The starting design was a nanobody (VHH) of 118 residues, set against a partly helical surface of a carph-isopro domain-containing protein from Bradyrhizobium elkanii. All structures here were modeled, so every effect on binding is a prediction, not a measurement.

Target sequence: MTKRLSTIEEVISELGGPKAVAELTNRTSQSAVPMWKSRQRFPASTYAVMKAALRSHGADAPDSLWNNMVEAS

Starting nanobody: QVKLEESGGGLVQAGGSLRLSCAASGSISGIDYIGWFRQAPGKEREFVADILLSSGRPYYADSVKGRFTIYRDNYKNTVYLQMNSLKPEDTAVYYCNAEDSYRGEDYWGQGTQVTVSS

A model of the two together, with the target as the first chain:
């Protein structure tokens, strides 16, 4: 049942595109999401809200897409 | 509330080196990372490198890996970008960047020109 996404772009698309993601993560700058795409990593601070949003969409994505959120276990 | 002061740009021959500096001050407790982007004329702004402030872990774009090193001063909120083996395609305005995830804002330095001549 859970959709397993693997890329920054897939996560952004699943959550409704760059504008929707910027709103979800409380970003006022139009450059925020393009910068994350360029880095190929979401900021660590967006982890909780984005993972919750993915869950509500029936989706998930690797923790490694966020800045150093998952250290070695 | 965050102020980024950058320096170190200039004109250098291919194969040469430059070091950029970015000093952060103000209400920096909410900042996740400090890093560098660059923009050449007519191109989109491109990620170069950043450093996660909580751990000091660096990350690099593939185009600069092995040539550029980002590091943090242990005693102050200053981040350096050591650029070695510079190529003409590294020519761009380099911008220091920091993101305040609590306020949802990002901060930029004024930009410093790096010009690599052949």
């Amino acid at each position: 049942m859970t959709k397993r996404l693997s890329t920054i772009e897939e996560v952004i698309s699943e959550l409704g595109g760059p504008k929707a993601v910027a709103e979800l993560t409380n970003r006022t700058s139009q450059s925020a999401v393009p910068m994350w795409k360029s880095r190929q990593r979401f900021p660590a601070s967006t982890y909780a809200v984005m993972k919750a949003a993915l869950r509500s969409h029936g989706a998930d994505a690797p923790d490694s897409l966020w800045n150093n959120m998952v250290e070695a276990s | 509330q965050v102020k980024l002061e950058e320096s170190g740009g200039g004109l250098v021959q291919a194969g040469g080196s430059l070091r950029l500096s970015c000093a952060a001050s103000g209400s920096i407790s909410g900042i996740d990372y400090i890093g560098w982007f660059r923009q050449a004329p007519g191109k989109e702004r491109e990620f170069v490198a950043d450093i996660l402030l909580s751990s000091g872990r660096p990350y690099y774009a593939d185009s600069v890996k092995g040539r550029f090193t980002i590091y943090r001063d242990n005693y102050k909120n200053t981040v350096y970008l050591q650029m070695n083996s510079l190529k003409p395609e590294d020519t761009a305005v380099y911008y220091c960047n920091a993101e305040d995830s609590y306020r949802g804002e990002d901060y930029w330095g004024q930009g410093t020109q790096v010009t690599v001549s052949s």

With each chain numbered sequentially, the binder's D50 (CDR2) formed salt bridges with target R39 and R41, and its E99 (CDR3) with target R27 and R39. Y33 (CDR1) hydrogen-bonded to target R39, while D32 and S101 bonded to target S45. In CDR2, L52 rested on target N68 and Y59 on target R41. Framework residues F37 and W108, together with D106 of CDR3, covered target M35. This design served as the first lead.

The mutant Y33R+L52Y+N97K+G104V was predicted to weaken binding. No reliable pose emerged, but positions 33 and 97 had both lain near target R39, so the added positive charges may have been repelled.

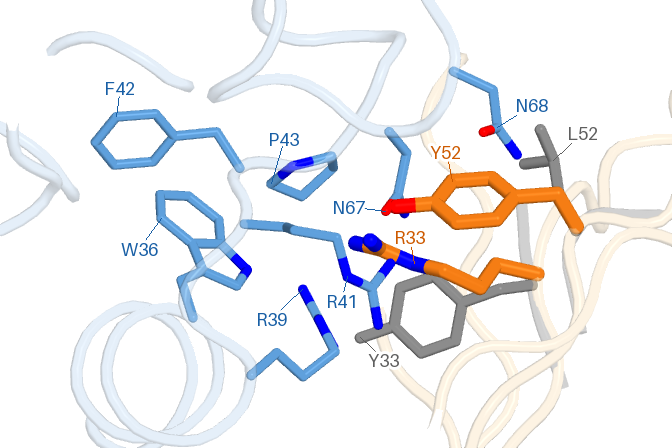
L52Y and Y33R overlaid on the earlier pose near target R39, R41 and N68, with old side chains gray, new ones orange and target residues blue. Each close-up shows one of several predicted models, with close polar atoms joined by dashes; a bond that most other predictions lack is treated as absent in the text.

For L52E+Y59Q+E99W+G104N, the predicted effect was negative, and the placement was uncertain. Tryptophan could not reproduce the salt bridges from E99 to target R27 and R39, a plausible cost, though one of several changes.

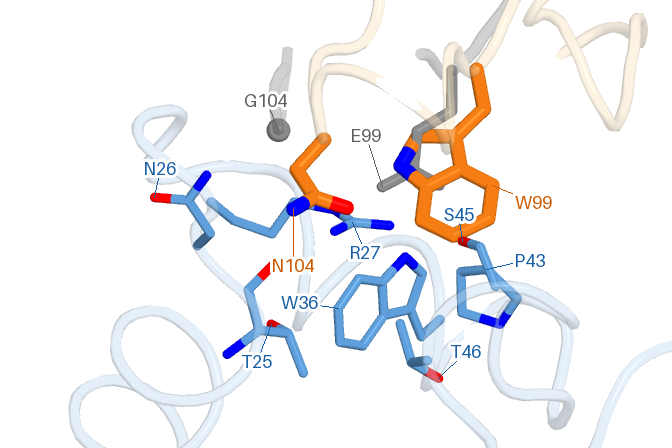
E99W and G104N overlaid on the earlier pose near target N26, R27 and W36.

Y59W+E105D left predicted binding about the same. Y59 had lain against target R41, and E105 of CDR3 had only grazed target T28. Both substitutions conserved side-chain character, but the model was too uncertain to show their contacts.

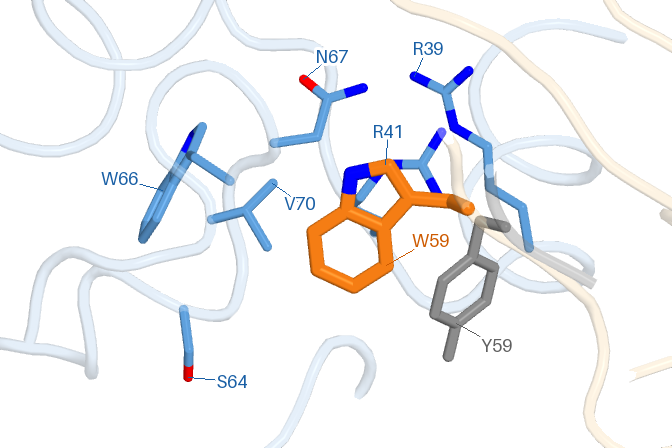
Y59W with target R39, R41 and N67.

With L52H+D106N, binding was predicted to weaken. The original residues had rested on target N68 and M35, respectively. Without a dependable model of the replacements, the decline went unexplained.

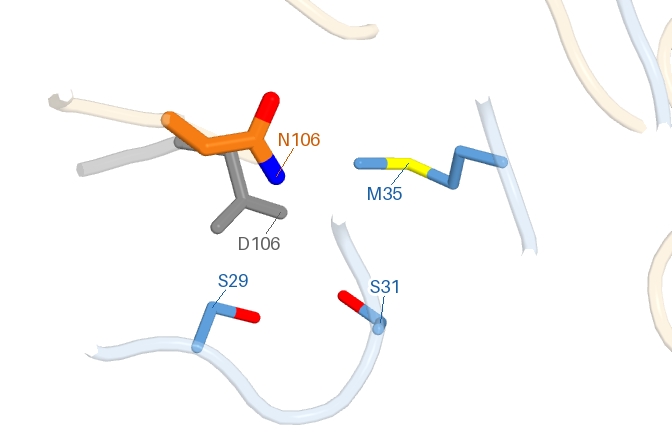
D106N overlaid on the earlier pose near target S31 and M35.

The predicted effect of D50P+G104L was negative. No pose could be trusted, but proline removed the carboxylate that had paired with target R39 and R41, and it may also have strained the backbone. G104 had only brushed the target's N26–T28 loop.

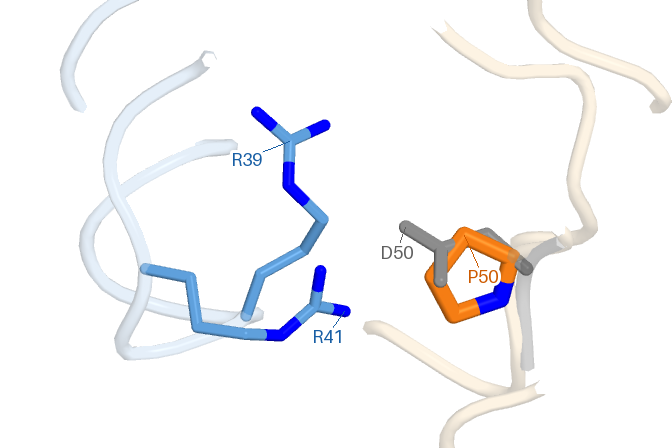
D50P overlaid on the earlier pose near target R39 and R41.

L52F+R57N+N97I+R103N was predicted to weaken binding. Apart from L52, which leaned on target N68, these residues had made only glancing contacts, and the mutant's unresolved pose offered no explanation.

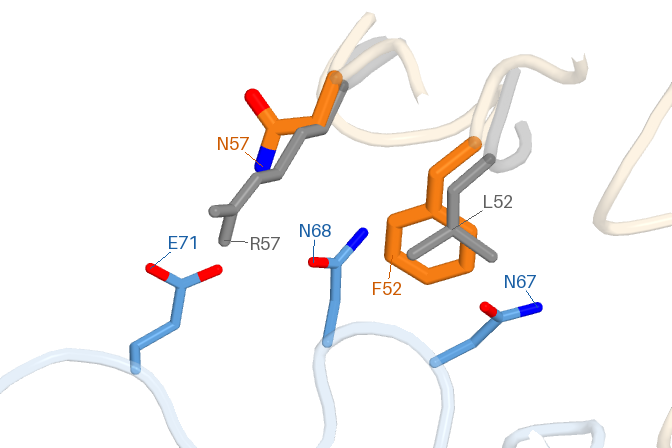
L52F and R57N overlaid on the earlier pose near target N67, N68 and E71.

Y59F+Y102R had an essentially neutral predicted effect. F59 still lay on target R41 and also reached N67, suggesting that this packing needed the ring but not the hydroxyl. Position 102 stayed clear of the target, while binder Y33 and L52 lost their contacts.

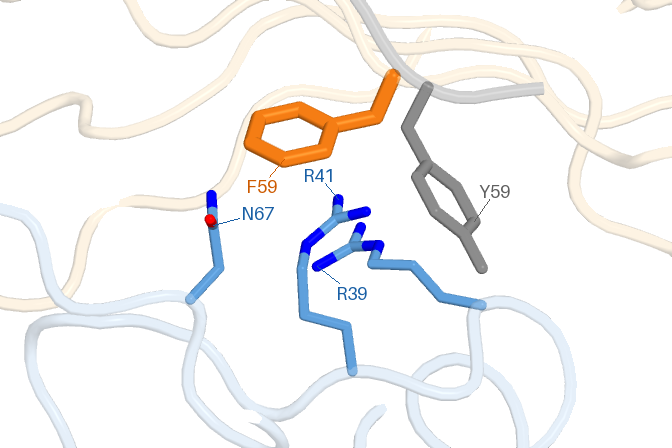
Y59F with target R39, R41 and N67.

Predicted binding changed little with Y33D+L52S+R57Y+Y102L. Position 33 exchanged its hydrogen bond to target R39 for one to N67, Y57 took over the packing on target N68 from position 52, and the backbone of G104 bonded to target T28. Gains and losses apparently balanced, and the starting design remained the current lead.

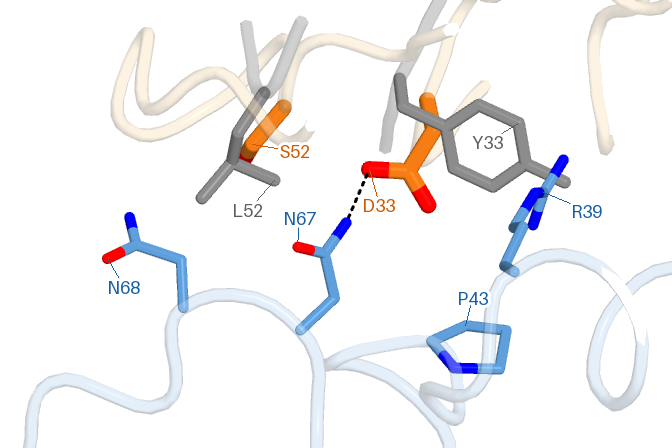
Y33D and L52S with target R39, N67 and N68.

Y33W+L52H+Y59W+D106N was predicted to strengthen binding and became the current lead. The nanobody shifted, bringing W33, H52 and R57 onto target M69. W33 and W59 both lay against target R41, whose flat guanidinium group suits aromatic rings, and W59 hydrogen-bonded to the backbone of target R39. N106 kept the packing on target M35 and, like N97, bonded to R39, although E99 lost its salt bridge to target R27. L52H+D106N had been unfavorable earlier and Y59W had been part of a neutral pair, so the gain probably depended on the combination or on W33.

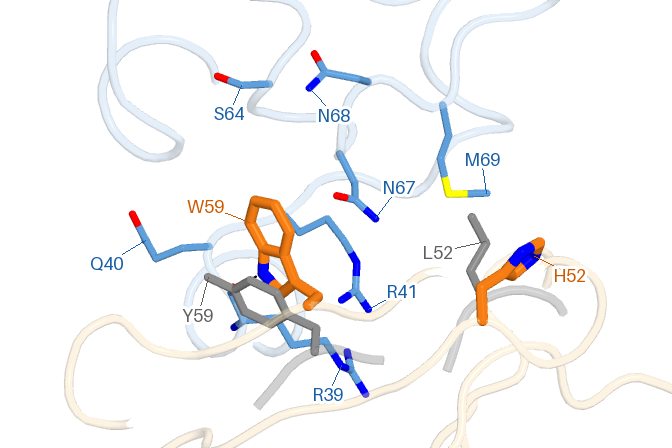
Y59W and L52H with target R39, R41, N67 and M69.

In this new background, S101G+Y102F had a negative predicted effect. Both CDR3 residues lost backbone hydrogen bonds to target R27, along with their packing on target P43 and S45, respectively. Since backbone bonds do not use the side chain, the loop had probably rearranged.

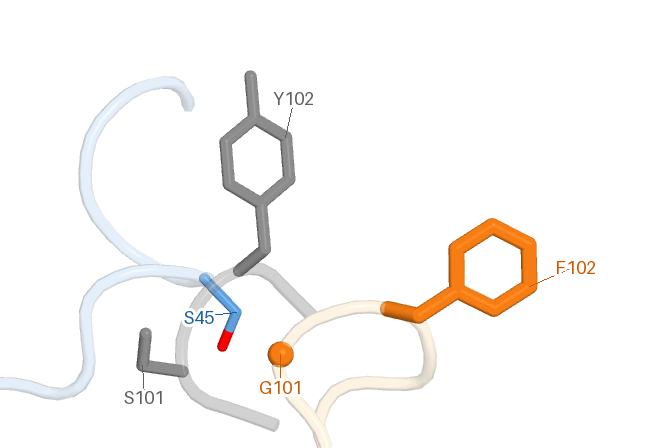
S101G and Y102F near target S45, with the previous binder overlaid on the new pose.

W33Y+R57K+W59Y+N106D, which restored three starting residues, was predicted to weaken binding. The pose shifted again, and Y33 lay on target N67 instead of R41 and M69. K57 lost the arginine's hold on target N67 and M69, while neither Y59 nor D106 kept its hydrogen bond to target R39. The losses were too widespread to assign to one substitution.

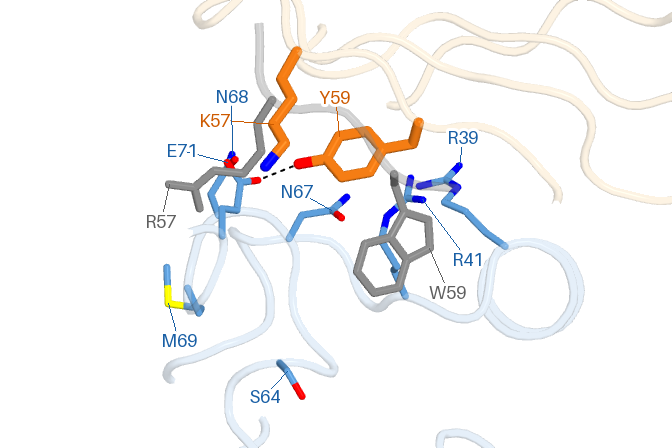
W59Y and R57K with target R39, R41, N67 and M69.

For N97D+N106D, the predicted effect was strongly negative, and no credible pose was found. Both asparagines had hydrogen-bonded to target R39. Acids might seem better partners for arginine, but binder D50 and E99 were already nearby, and further carboxylates may have repelled them or been costly to bury.

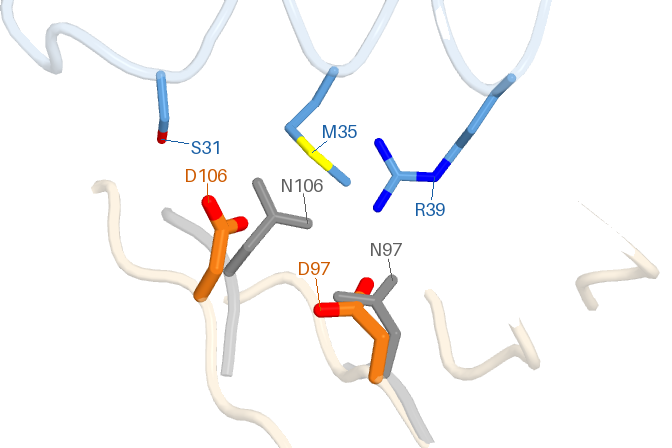
N106D and N97D overlaid on the earlier pose near target M35 and R39.

D32E+E105D was predicted to strengthen binding greatly, and the current lead took on both substitutions. D32 had made no lasting contact in the shifted pose, whereas E32, longer by one methylene, hydrogen-bonded to target S45 and to the backbone of A44 and S45. D105 merely skimmed target S29. Elsewhere, E99 regained a bond to target W36 but lost a salt bridge to R41, and R103 paired backbone to backbone with target T28. The contacts pointed to the reach of E32, though it was not tested alone.

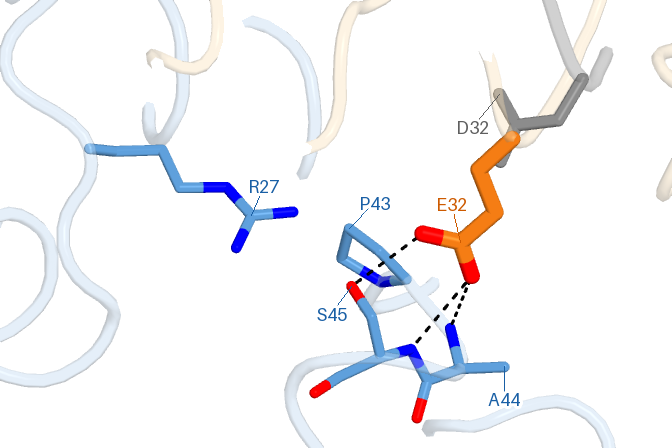
D32E with target R27, A44 and S45.

E32T+W59Y was predicted to weaken binding sharply. The pose was indeterminate, but threonine was probably too short to reach target A44 and S45, and tyrosine lacked the indole NH that could bond to the backbone of target R39.

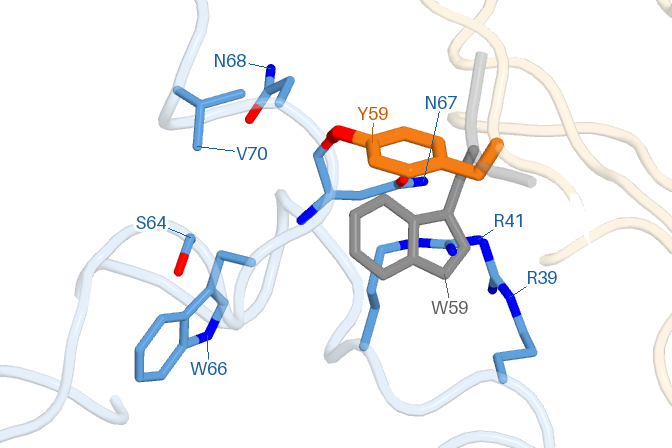
W59Y with target R39, R41 and N67.

The predicted effect of W33Y+R103Q was strongly positive, making this mutant the current lead. Y33 kept the packing on target R41, traded M69 for P43, and hydrogen-bonded to the backbone of target A44. E32 gave up its own bond to A44 and formed a salt bridge with target R27. Q103 preserved the backbone pairing with target T28 and S29, perhaps with less repulsion from R27, and D105 bonded to S29. W33Y had earlier belonged to an unfavorable set, so its value may have depended on its neighbors.

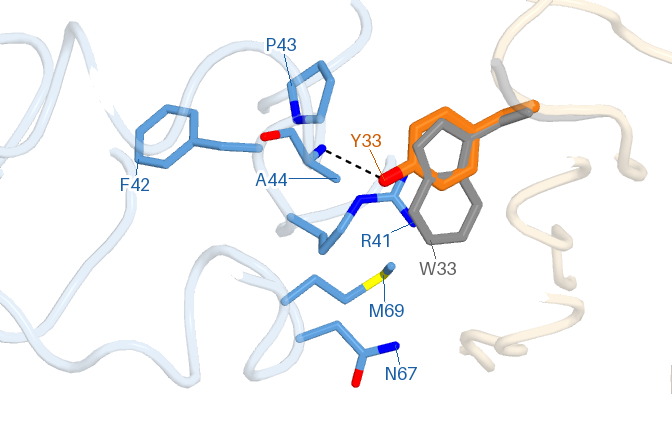
W33Y with target R41, P43, A44 and M69.

Binding was predicted to weaken markedly with R57H+S101R+Q103L+N106Y. H57 stayed on target M69 but lost the bond to the N67 backbone, and L103 no longer paired with target T28 and S29. Y106 packed against target A32 and M35 without bonding to R39. A new backbone bond from R101 to target R27 apparently could not offset these losses.

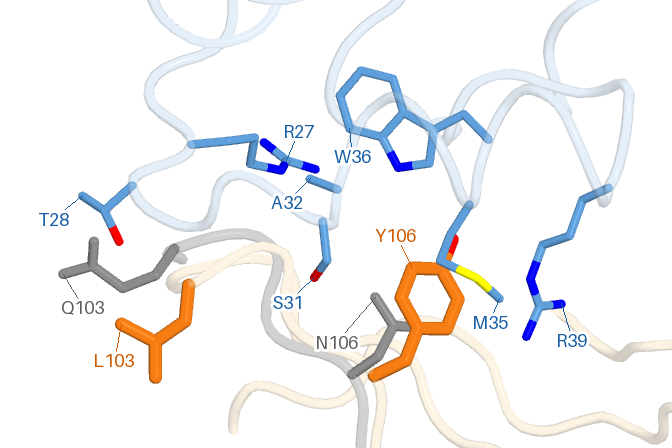
N106Y and Q103L with target T28, A32, M35 and R39.

P58V+D105V had a large negative predicted effect. The backbone at CDR2 position 58 lost its hydrogen bond to target N67, as did neighboring R57, and H52 left target M69, suggesting that proline had held this segment in shape. V105 could not replace the aspartate's bond to target S29.

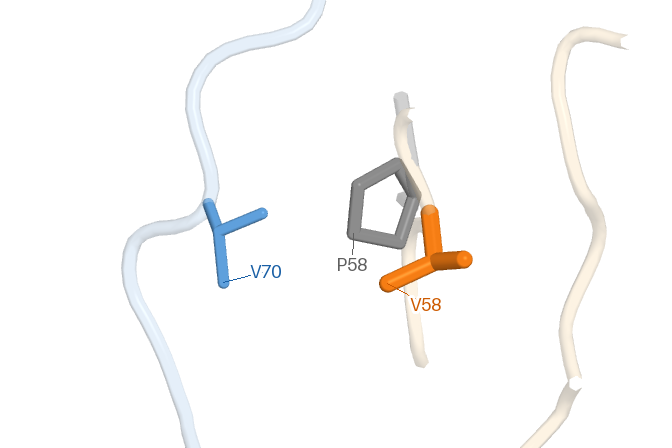
P58V with target V70.

H52Y+S101G+Y102F+D105F was predicted to weaken binding substantially. The larger Y52 lay on target A44 and N68 instead of M69, and binder R57 and P58 lost their bonds to target N67. F105 rested on target S29 without bonding to it, while G101 gained a backbone bond to target R27. Displacement of CDR2 may have contributed to the decline.

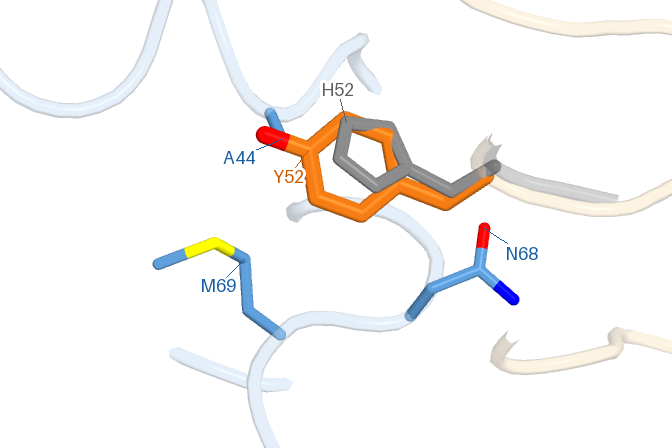
H52Y with target A44, N68 and M69.

The best design overall was the lead reached with W33Y+R103Q. Relative to the start it carried D32E+L52H+Y59W+R103Q+E105D+D106N, with position 33 back at tyrosine. Its interface was modeled with confidence, and it was predicted to bind far more strongly.

Final nanobody: QVKLEESGGGLVQAGGSLRLSCAASGSISGIEYIGWFRQAPGKEREFVADIHLSSGRPWYADSVKGRFTIYRDNYKNTVYLQMNSLKPEDTAVYYCNAEDSYQGDNYWGQGTQVTVSS

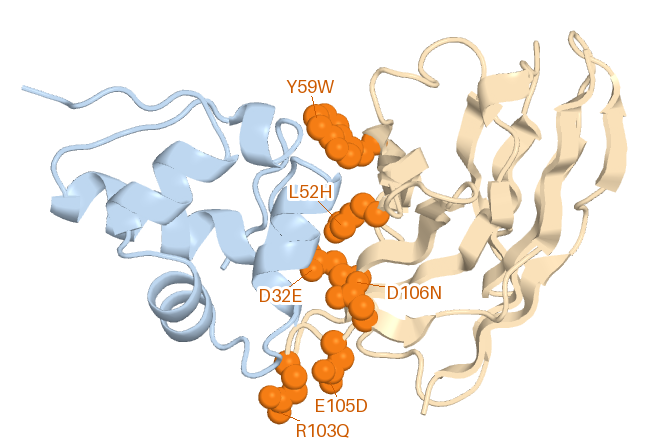
The whole final complex, with the target pale blue, the binder pale orange and side chains that differ from the start as orange spheres.

The predictions favored a binder that surrounded target R39 with both acids and neutral amides: D50 and E99 for salt bridges, N97 and N106 for hydrogen bonds. Target R41 was best met by D50 and aromatic rings at binder positions 33 and 59, with tyrosine and tryptophan also bonding to the target backbone. Framework aromatics F37 and W108 covered target M35. At the edges, the models favored a long acid at 32 for target R27 and S45, the H52, R57 and P58 arrangement for target N67 and M69, and polar Q103 and D105 along target T28 and S29.

The predictions disfavored removing the acids at binder positions 50 or 99, making both 97 and 106 acidic, placing positive charges near target R39, and exchanging the polar residues at 103, 105 and 106 for hydrophobic ones. Every mutant combined substitutions, so these preferences were inferences, best supported in the pose where they appeared.